Recognition of an SseB domain protein by a designed minibinder

The target is an SseB protein N-terminal domain-containing protein from Gemmatimonadota, or possibly one domain of it: MLVTRHLSEHSLRGDRAQQLLRFLLEHGADEFSITVMSLLDTPAPFADAFEDELAPYERPVAARRVVTTVETVDVKRPVRLWTFSEASLARLLSFVDTGLLHWPAGPDGWLEDLAIYRHGDLVLGLLSHEREGVLRLTPQEHVDVAALDIPSEPTSTWLDD

The starting binder has 63 residues: GRIYLPEVFEENPEVKELAKKEAKKIYKKLKDSGILEKLTNYELRNILRSVAMDVVYEYFYEN

Co-folded model of the target and the binder:
């Protein structure tokens, strides 16, 4: 049974963010998704580098639960997926600047809305433009995350399993 | 359901092109007014994302 809790930007920056990702990996998370946005048709070397470096880990598109809007609704949509592993996490972290919500990029070709999955279940879902996210773990896993000094809050707008 | 931009753009190339057209127009206005150089990349991305969302909403609900 997964319980959903809210994460503010405080828990999604610096060492906390890296510890959270490693916690998820250690607890069986095996896929991630991220959106590459391009609206200006200008050169996007950051996005190109990401796509090139992560290409070995890319998997077929599949339906997964996503965080879709300012009013969070847990629906399944086709998403691009990458294997989440020690190797791909190291590649992913090489693109992170200050946190999981703000990825260094030019005015076009940016990354947003990182999501982490465990056996097809959404365990971390971010709304980059809202500077927030949700963490979906067992009650004991939430206790263990809190012990790592990664705070979260109850939420009334997200469905539990 | 809620709007998920990657899916909308994949299924509706004409909506994607309209969103890009409007995004370029807003970008040019920001550049010409001198506001662009005062924005962080994060602020700019949020403006462009909001423009894209408005285009999608208007296309499907207000044509």
């Amino acid at each position: 049974m997964l319980v959903t809790r809210h994460l503010s930007e405080h828990s999604l920056r610096g060492d906390r963010a890296q510890q959270l990702l490693r916690f998820l990996l250690e607890h069986g998370a095996d896929e991630f998704s991220i959106t590459v946005m391009s609206l200006l048709d200008t050169p996007a070397p950051f996005a190109d580098a990401f796509e090139d470096e992560l290409a070995p880990y890319e998997r077929p598109v599949a339906a997964r639960r996503v965080v879709t809007t300012v009013e969070t609704v847990d629906v399944k949509r086709p998403v691009r997926l990458w294997t989440f592993s020690e190797a791909s996490l190291a590649r992913l972290l090489s693109f992170v600047d200050t946190g999981l919500l703000h990825w260094p990029a030019g005015p076009d070709g940016w990354l947003e809305d990182l999501a982490i999955y465990r056996h097809g279940d959404l365990v971390l879902g971010l709304l980059s433009h809202e500077r927030e996210g949700v963490l979906r773990l067992t009650p004991q896993e939430h206790v263990d995350v809190a012990a790592l000094d990664i705070p979260s809050e109850p939420t009334s707008t997200w469905l539990d399993d | 359901g809620r709007i998920y931009l990657p899916e909308v753009f994949e299924e509706n190339p004409e909506v994607k092109e309209l969103a890009k057209k409007e995004a370029k127009k807003i970008y040019k206005k920001l550049k010409d007014s001198g506001i662009l150089e005062k924005l962080t990349n994060y602020e700019l991305r949020n403006i462009l994302r909001s423009v894209a969302m408005d285009v999608v909403y208007e296309y499907f609900y207000e044509n």

The site spans target strands bearing M37, R77 and W110, loops around L39 and P107, and a helical stretch at H129. The binder's opening loop and first helix lie against target M37 and R77, its second helix follows target L39 to D41, and its third meets target W110 and H129. Every structure and outcome here is a prediction, with no binding measurement behind it. Below, target residues are always identified as such, and all others belong to the binder.

Step 1. R49K changes a third-helix arginine that forms salt bridges with target E112 and D113 and both touches and hydrogen-bonds to target H129. The variant ranks far lower than the start, which remains the working design. No reliable pose emerges. Since lysine keeps the charge, the reach and broad hydrogen-bonding edge of arginine probably matter.

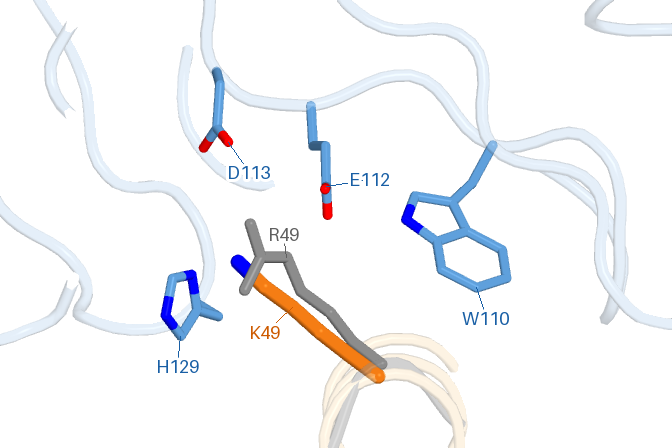
R49K overlaid on the earlier pose, with the old side chain gray, the new one orange, and target W110, E112, D113 and H129 blue. Throughout, dashed lines are the polar contacts of just the one model drawn; a bond that most other predictions lack is treated as absent in the text.

Step 2. Y4W, K20H and E43D come together. Y4, in the opening loop, touches target V66, R77 and V79; K20, in the second helix, touches target L39 and pairs with target D41; E43, in the third, has no lasting contact. The result is a better predicted binder and becomes the working design. W4 adds target T68, while H20 trades the salt bridge for contact with target L40 and a hydrogen bond to target D108. D43 stays free. The binder shifts, bringing P6 and F9 onto target M37 and K16 onto target L39, as A23 and K24 leave that loop. Broader ring packing may help, but no single mutation can be credited.

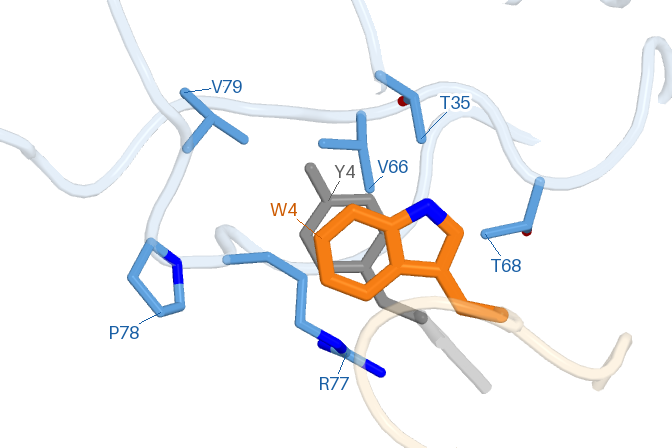
Y4W among target V66, T68, R77 and V79.

Step 3. L5V shortens a first-helix residue resting on target M37, and Y27L removes a second-helix ring now lying against target P107. The predicted effect is strongly negative, and neither is kept. The binder cannot be placed with confidence. Either smaller side chain may fall short of its nonpolar partner.

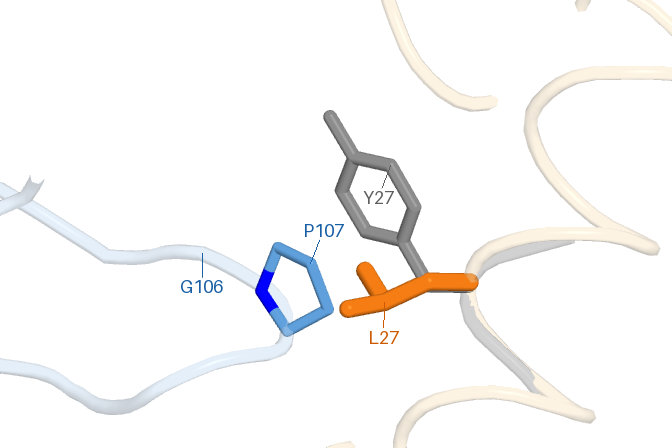
Y27L on the earlier pose, beside target G106 and P107.

Step 4. K16R alters a second-helix lysine that touches target L39, hydrogen-bonds to the backbone of target L40 and pairs with target D41. The variant outperforms the working design in silico and replaces it. R16 lies along all three residues, suggesting that its flat guanidinium group covers this loop better.

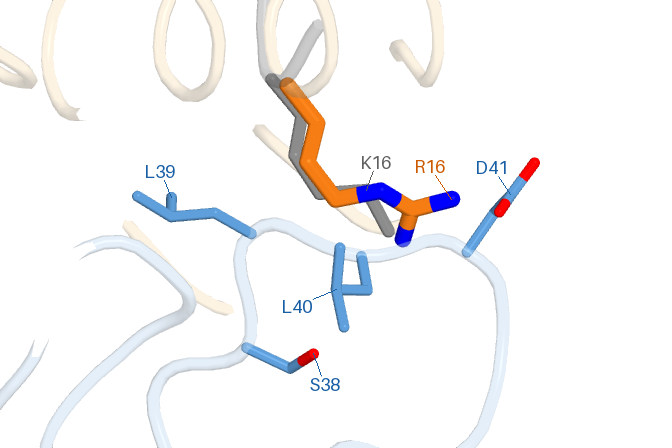
K16R beside target L39, L40 and D41.

Step 5. R2Y changes a loop residue that grazes target T68, T69 and E71, and K24P a second-helix residue that brushes target P107. The pair is far less likely to bind, by the model, and is dropped. No dependable complex results. Proline lacks the backbone NH that a helix needs and may distort it, though losing R2 could also contribute.

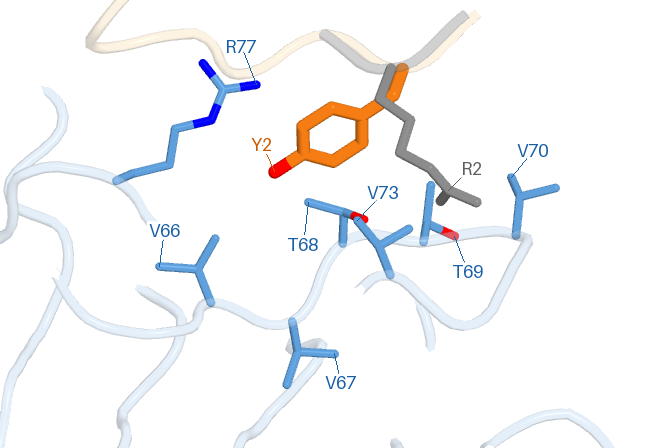
R2Y on the earlier pose, near target T68, T69 and V73.

Step 6. K38E reverses a loop charge with no regular target partner. Y42A trims a third-helix ring that touches target L101, H102 and R131 and hydrogen-bonds to the backbone of target S128. This design ranks higher, and both mutations are carried forward. A42 touches only target H102, but its neighbours gain: D43 pairs with target R131, and R45 and N46 hydrogen-bond to the backbones of target L101 and H129, respectively. R45 gives up a salt bridge to target E112. Removing the ring plausibly lets the helix settle closer, although a contribution from E38 cannot be excluded.

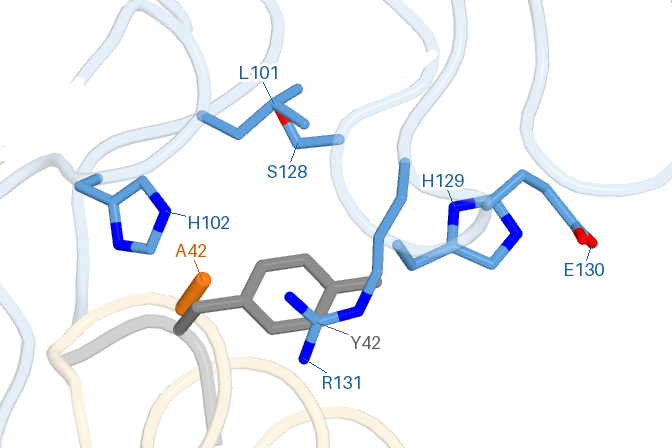
Y42A with target L101, H102, S128 and R131.

Step 7. I26E puts a charge at a second-helix position that makes no sustained contact with the target. The predicted effect is positive, and E26 joins the working design. It too stays off the target, so contacts do not explain the gain.

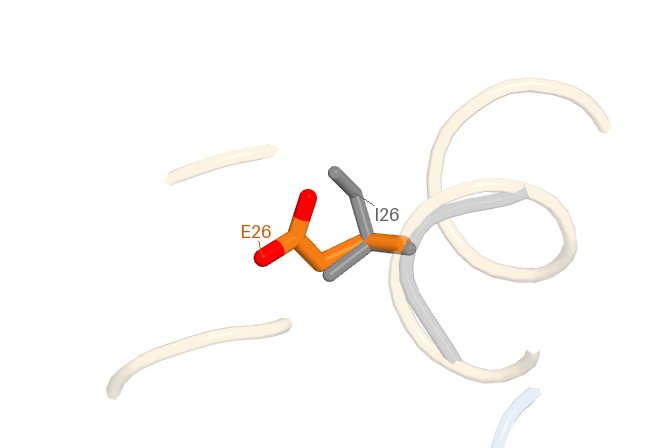
I26E, with no target residue near enough to draw.

Step 8. W4D puts a small acid in place of the loop tryptophan, which now rests on target R77. The variant is a much poorer predicted binder and is discarded. Its placement is uncertain. A broad ring against the arginine apparently offers something that an opposite charge cannot replace.

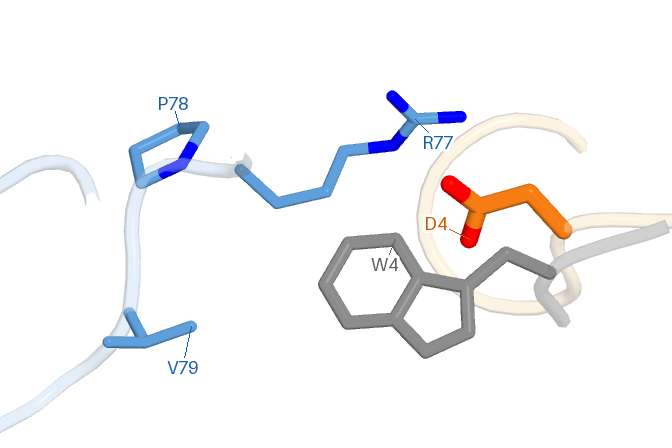
W4D on the earlier pose, beside target R77, P78 and V79.

Step 9. R49E reverses the charge of the third-helix arginine, now lying against target W110 and H129. It underperforms severely in silico, so R49 stays. No convincing pose is found. Repulsion from target E112 is possible, but the loss with lysine as well points to a need for arginine's shape.

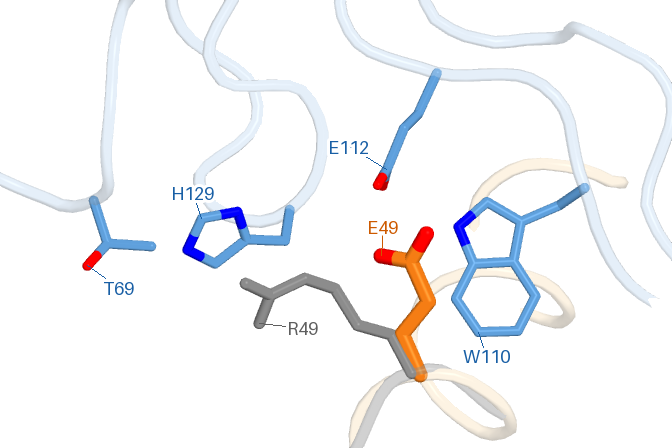
R49E on the earlier pose, near target W110, E112 and H129.

Step 10. R45S and N46E change neighbours in the third helix. R45 touches target W110 and hydrogen-bonds to the backbones of target L101 and S128, while N46 bonds to that of target H129. The design ranks far lower and is set aside. S45 still touches target W110, and E46 and R49 form salt bridges with target R131 and E112, respectively. The backbone hydrogen bonds are gone, however, and the new ion pairs seem a poor exchange.

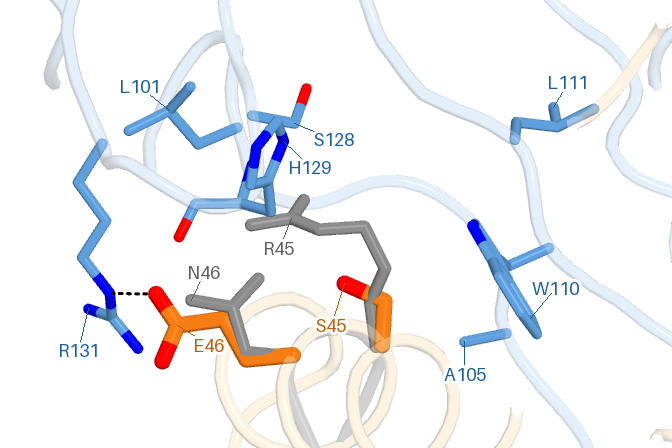
R45S and N46E among target L101, W110, S128, H129 and R131.

Step 11. E7D shortens the first-helix acid paired with target R77. In the second helix, P13L changes a residue with no stable contact, and Y27E the ring against target P107. The predicted effect is negative, and none is kept. D7 and E27 retain the same partners, and A23 and K24 also meet target P107, so the contacts offer no clear cause. Glutamate may simply suit a proline surface less well than tyrosine does.

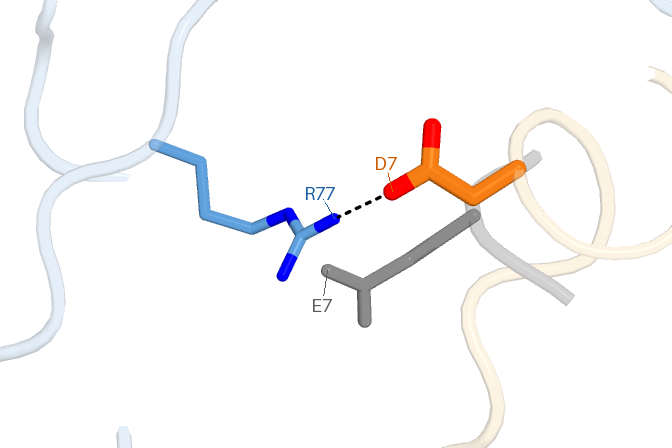
E7D beside target R77.

Step 12. N41Q and A42M enlarge the start of the third helix, where N41 touches target H102 and W103, and A42 target L101 and H102. The variant is less likely to bind, by the model, and the working design stands. M42 adds target R131 and R49 pairs with target E112, but Q41 only skims the surface, T40 leaves target H102 and N46 loses its backbone bond. The added bulk may prop the helix away.

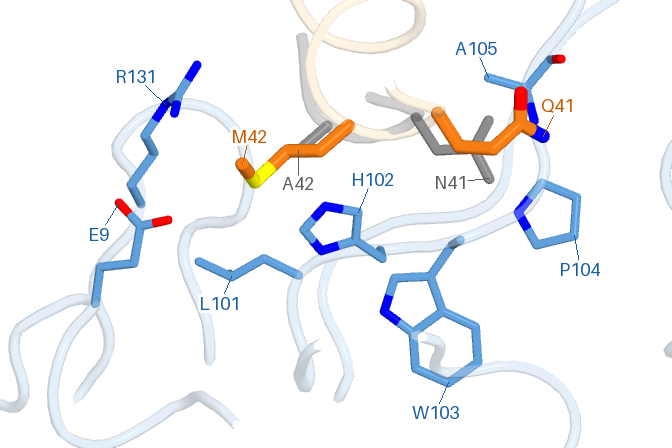
N41Q and A42M with target L101, H102, W103 and R131.

Step 13. A23R places a long, charged side chain where a second-helix alanine lightly meets target L39 and P107. It ranks far lower and is not retained. The model settles on no clear arrangement, perhaps because arginine has too little room between the two target loops.

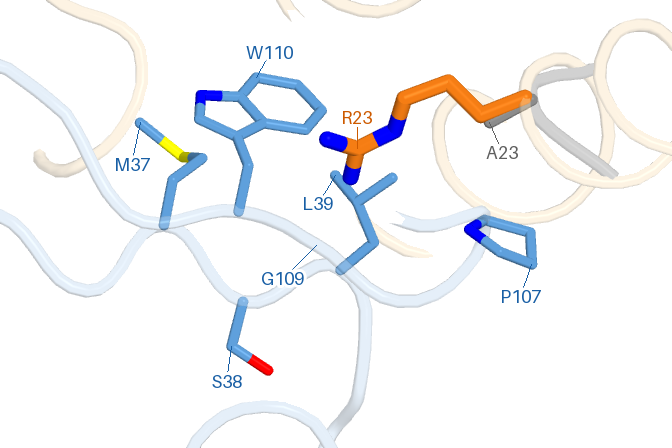
A23R on the earlier pose, near target L39, P107 and W110.

Step 14. W4Y and H20K restore two starting residues. W4 rests on target R77, and H20 touches target L39 and L40 while hydrogen-bonding to target D108. The predicted effect is large and negative, so W4 and H20 remain. No trustworthy pose is obtained. At least one of these two rings appears important, but their effects are not separated.

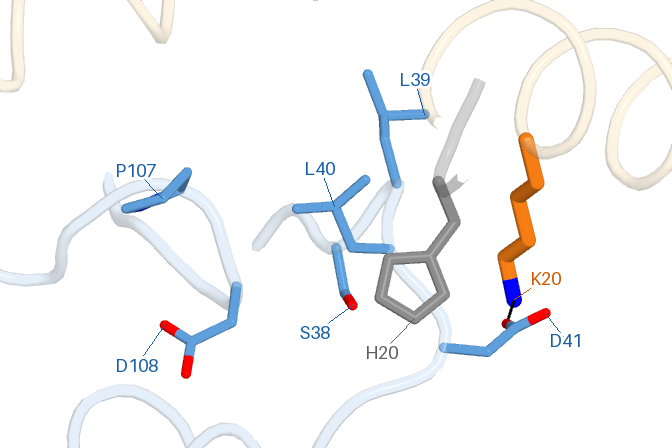
H20K near target L39, L40, D41 and D108.

Step 15. D43E lengthens by one carbon the third-helix acid that pairs with target R131. This is a poorer predicted binder, and D43 is kept. E43 only grazes that arginine, and N41 loses target H102, although R49 gains a salt bridge to target E112. The shorter acid probably holds its charge at a more suitable distance.

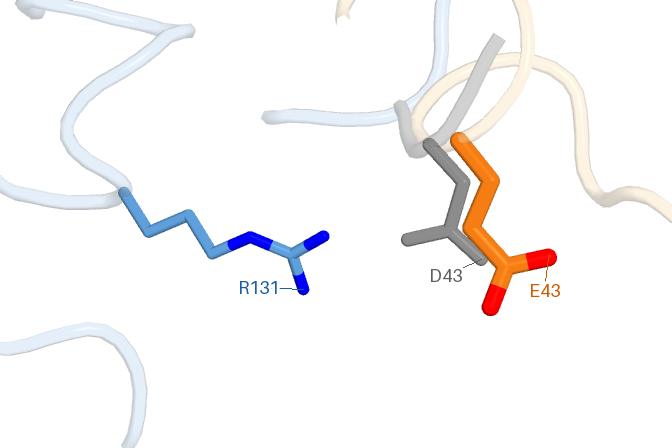
D43E beside target R131.

Step 16. A42G removes the methyl group that sits against target L101 and H102. The variant underperforms the working design by a wide margin in silico and is dropped. G42 holds no lasting contact, and the binder moves, parting E7 from target R77 and R16 from target D41. The methyl likely both seats and stiffens the helix, without the bulk of methionine or tyrosine.

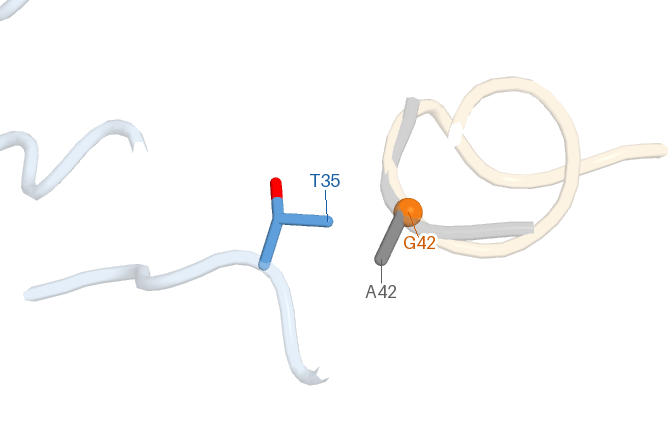
A42G, with the old binder overlaid on the new pose and target T35 drawn.

Step 17. W4F reduces the ring against target R77, and H20V replaces the histidine that meets target L39, L40 and D108. By the model, the design is much less likely to bind, and neither mutation is adopted. Its pose is unresolved. Phenylalanine offers less surface and the valine side chain cannot hydrogen-bond, so either could be responsible.

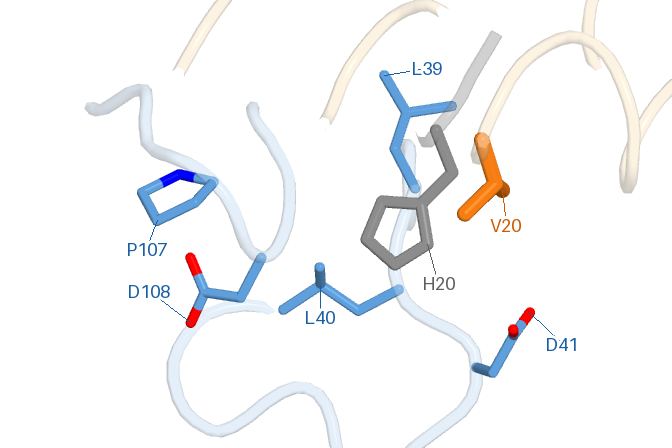
H20V near target L39, L40 and D108.

Step 18. H20K replaces the same histidine, with its bond to target D108, and N46L the asparagine bonded to the backbone of target H129. The variant ranks far lower, leaving the working design unchanged. K20 touches target L39 and pairs with target D41, and L46 still touches target H129, but both hydrogen bonds vanish. R16 also leaves target L40, and T40 and N41 leave target H102. These losses appear to outweigh new contacts of P6 with target T35 and R49 with target E112.

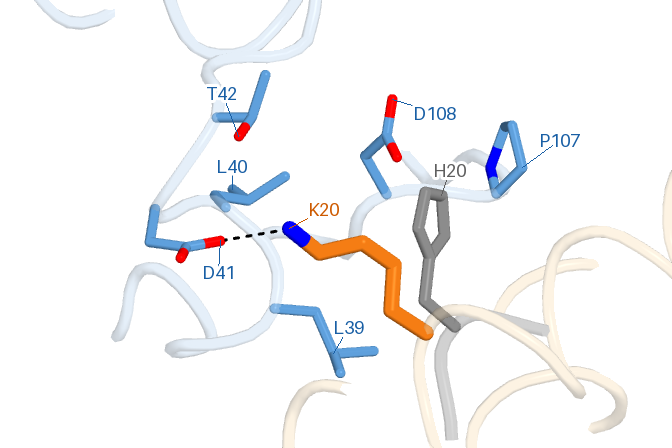
H20K among target L39, L40, D41 and D108.

The best design is the one reached in step 7, a far better predicted binder than the start. It carries Y4W, K16R, K20H, I26E, K38E, Y42A and E43D, and its interface is modelled with confidence: GRIWLPEVFEENPEVRELAHKEAKKEYKKLKDSGILEELTNADLRNILRSVAMDVVYEYFYEN

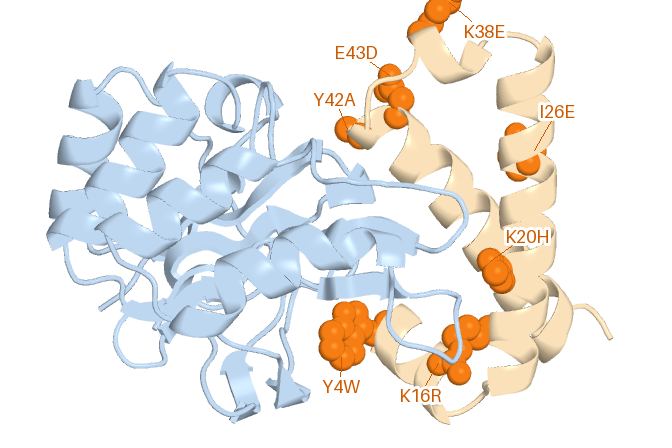
The whole final complex, with the target pale blue, the binder pale orange and the side chains that differ from the start as orange spheres.

The predictions favor a third helix that sits close to the target and hydrogen-bonds to its backbone through R45 and N46, although these two are tested only in combinations. Single mutations give firmer support to alanine at 42 against target L101 and H102, aspartate at 43 opposite target R131, and arginine at 49 against target W110 and H129.

Along the second helix, they favor arginine at 16 over target L39 to D41 and, less certainly, histidine at 20 reaching target D108 and tyrosine at 27 on target P107. Near the N-terminus, the preferred arrangement sets tryptophan at 4 and an acid at 7 against target R77, while the nonpolar L5, P6 and F9 cover target M37.

The model disfavors glycine at 42, arginine at 23, aspartate at 4 and, probably, extra bulk at 41 and 42 or proline in the middle of the second helix. Keeping a charge is no guarantee, as R49K and D43E show, and several lower-ranked variants gain salt bridges. On this surface, predicted binding seems to depend more on side-chain length, shape and hydrogen-bond geometry than on charge alone.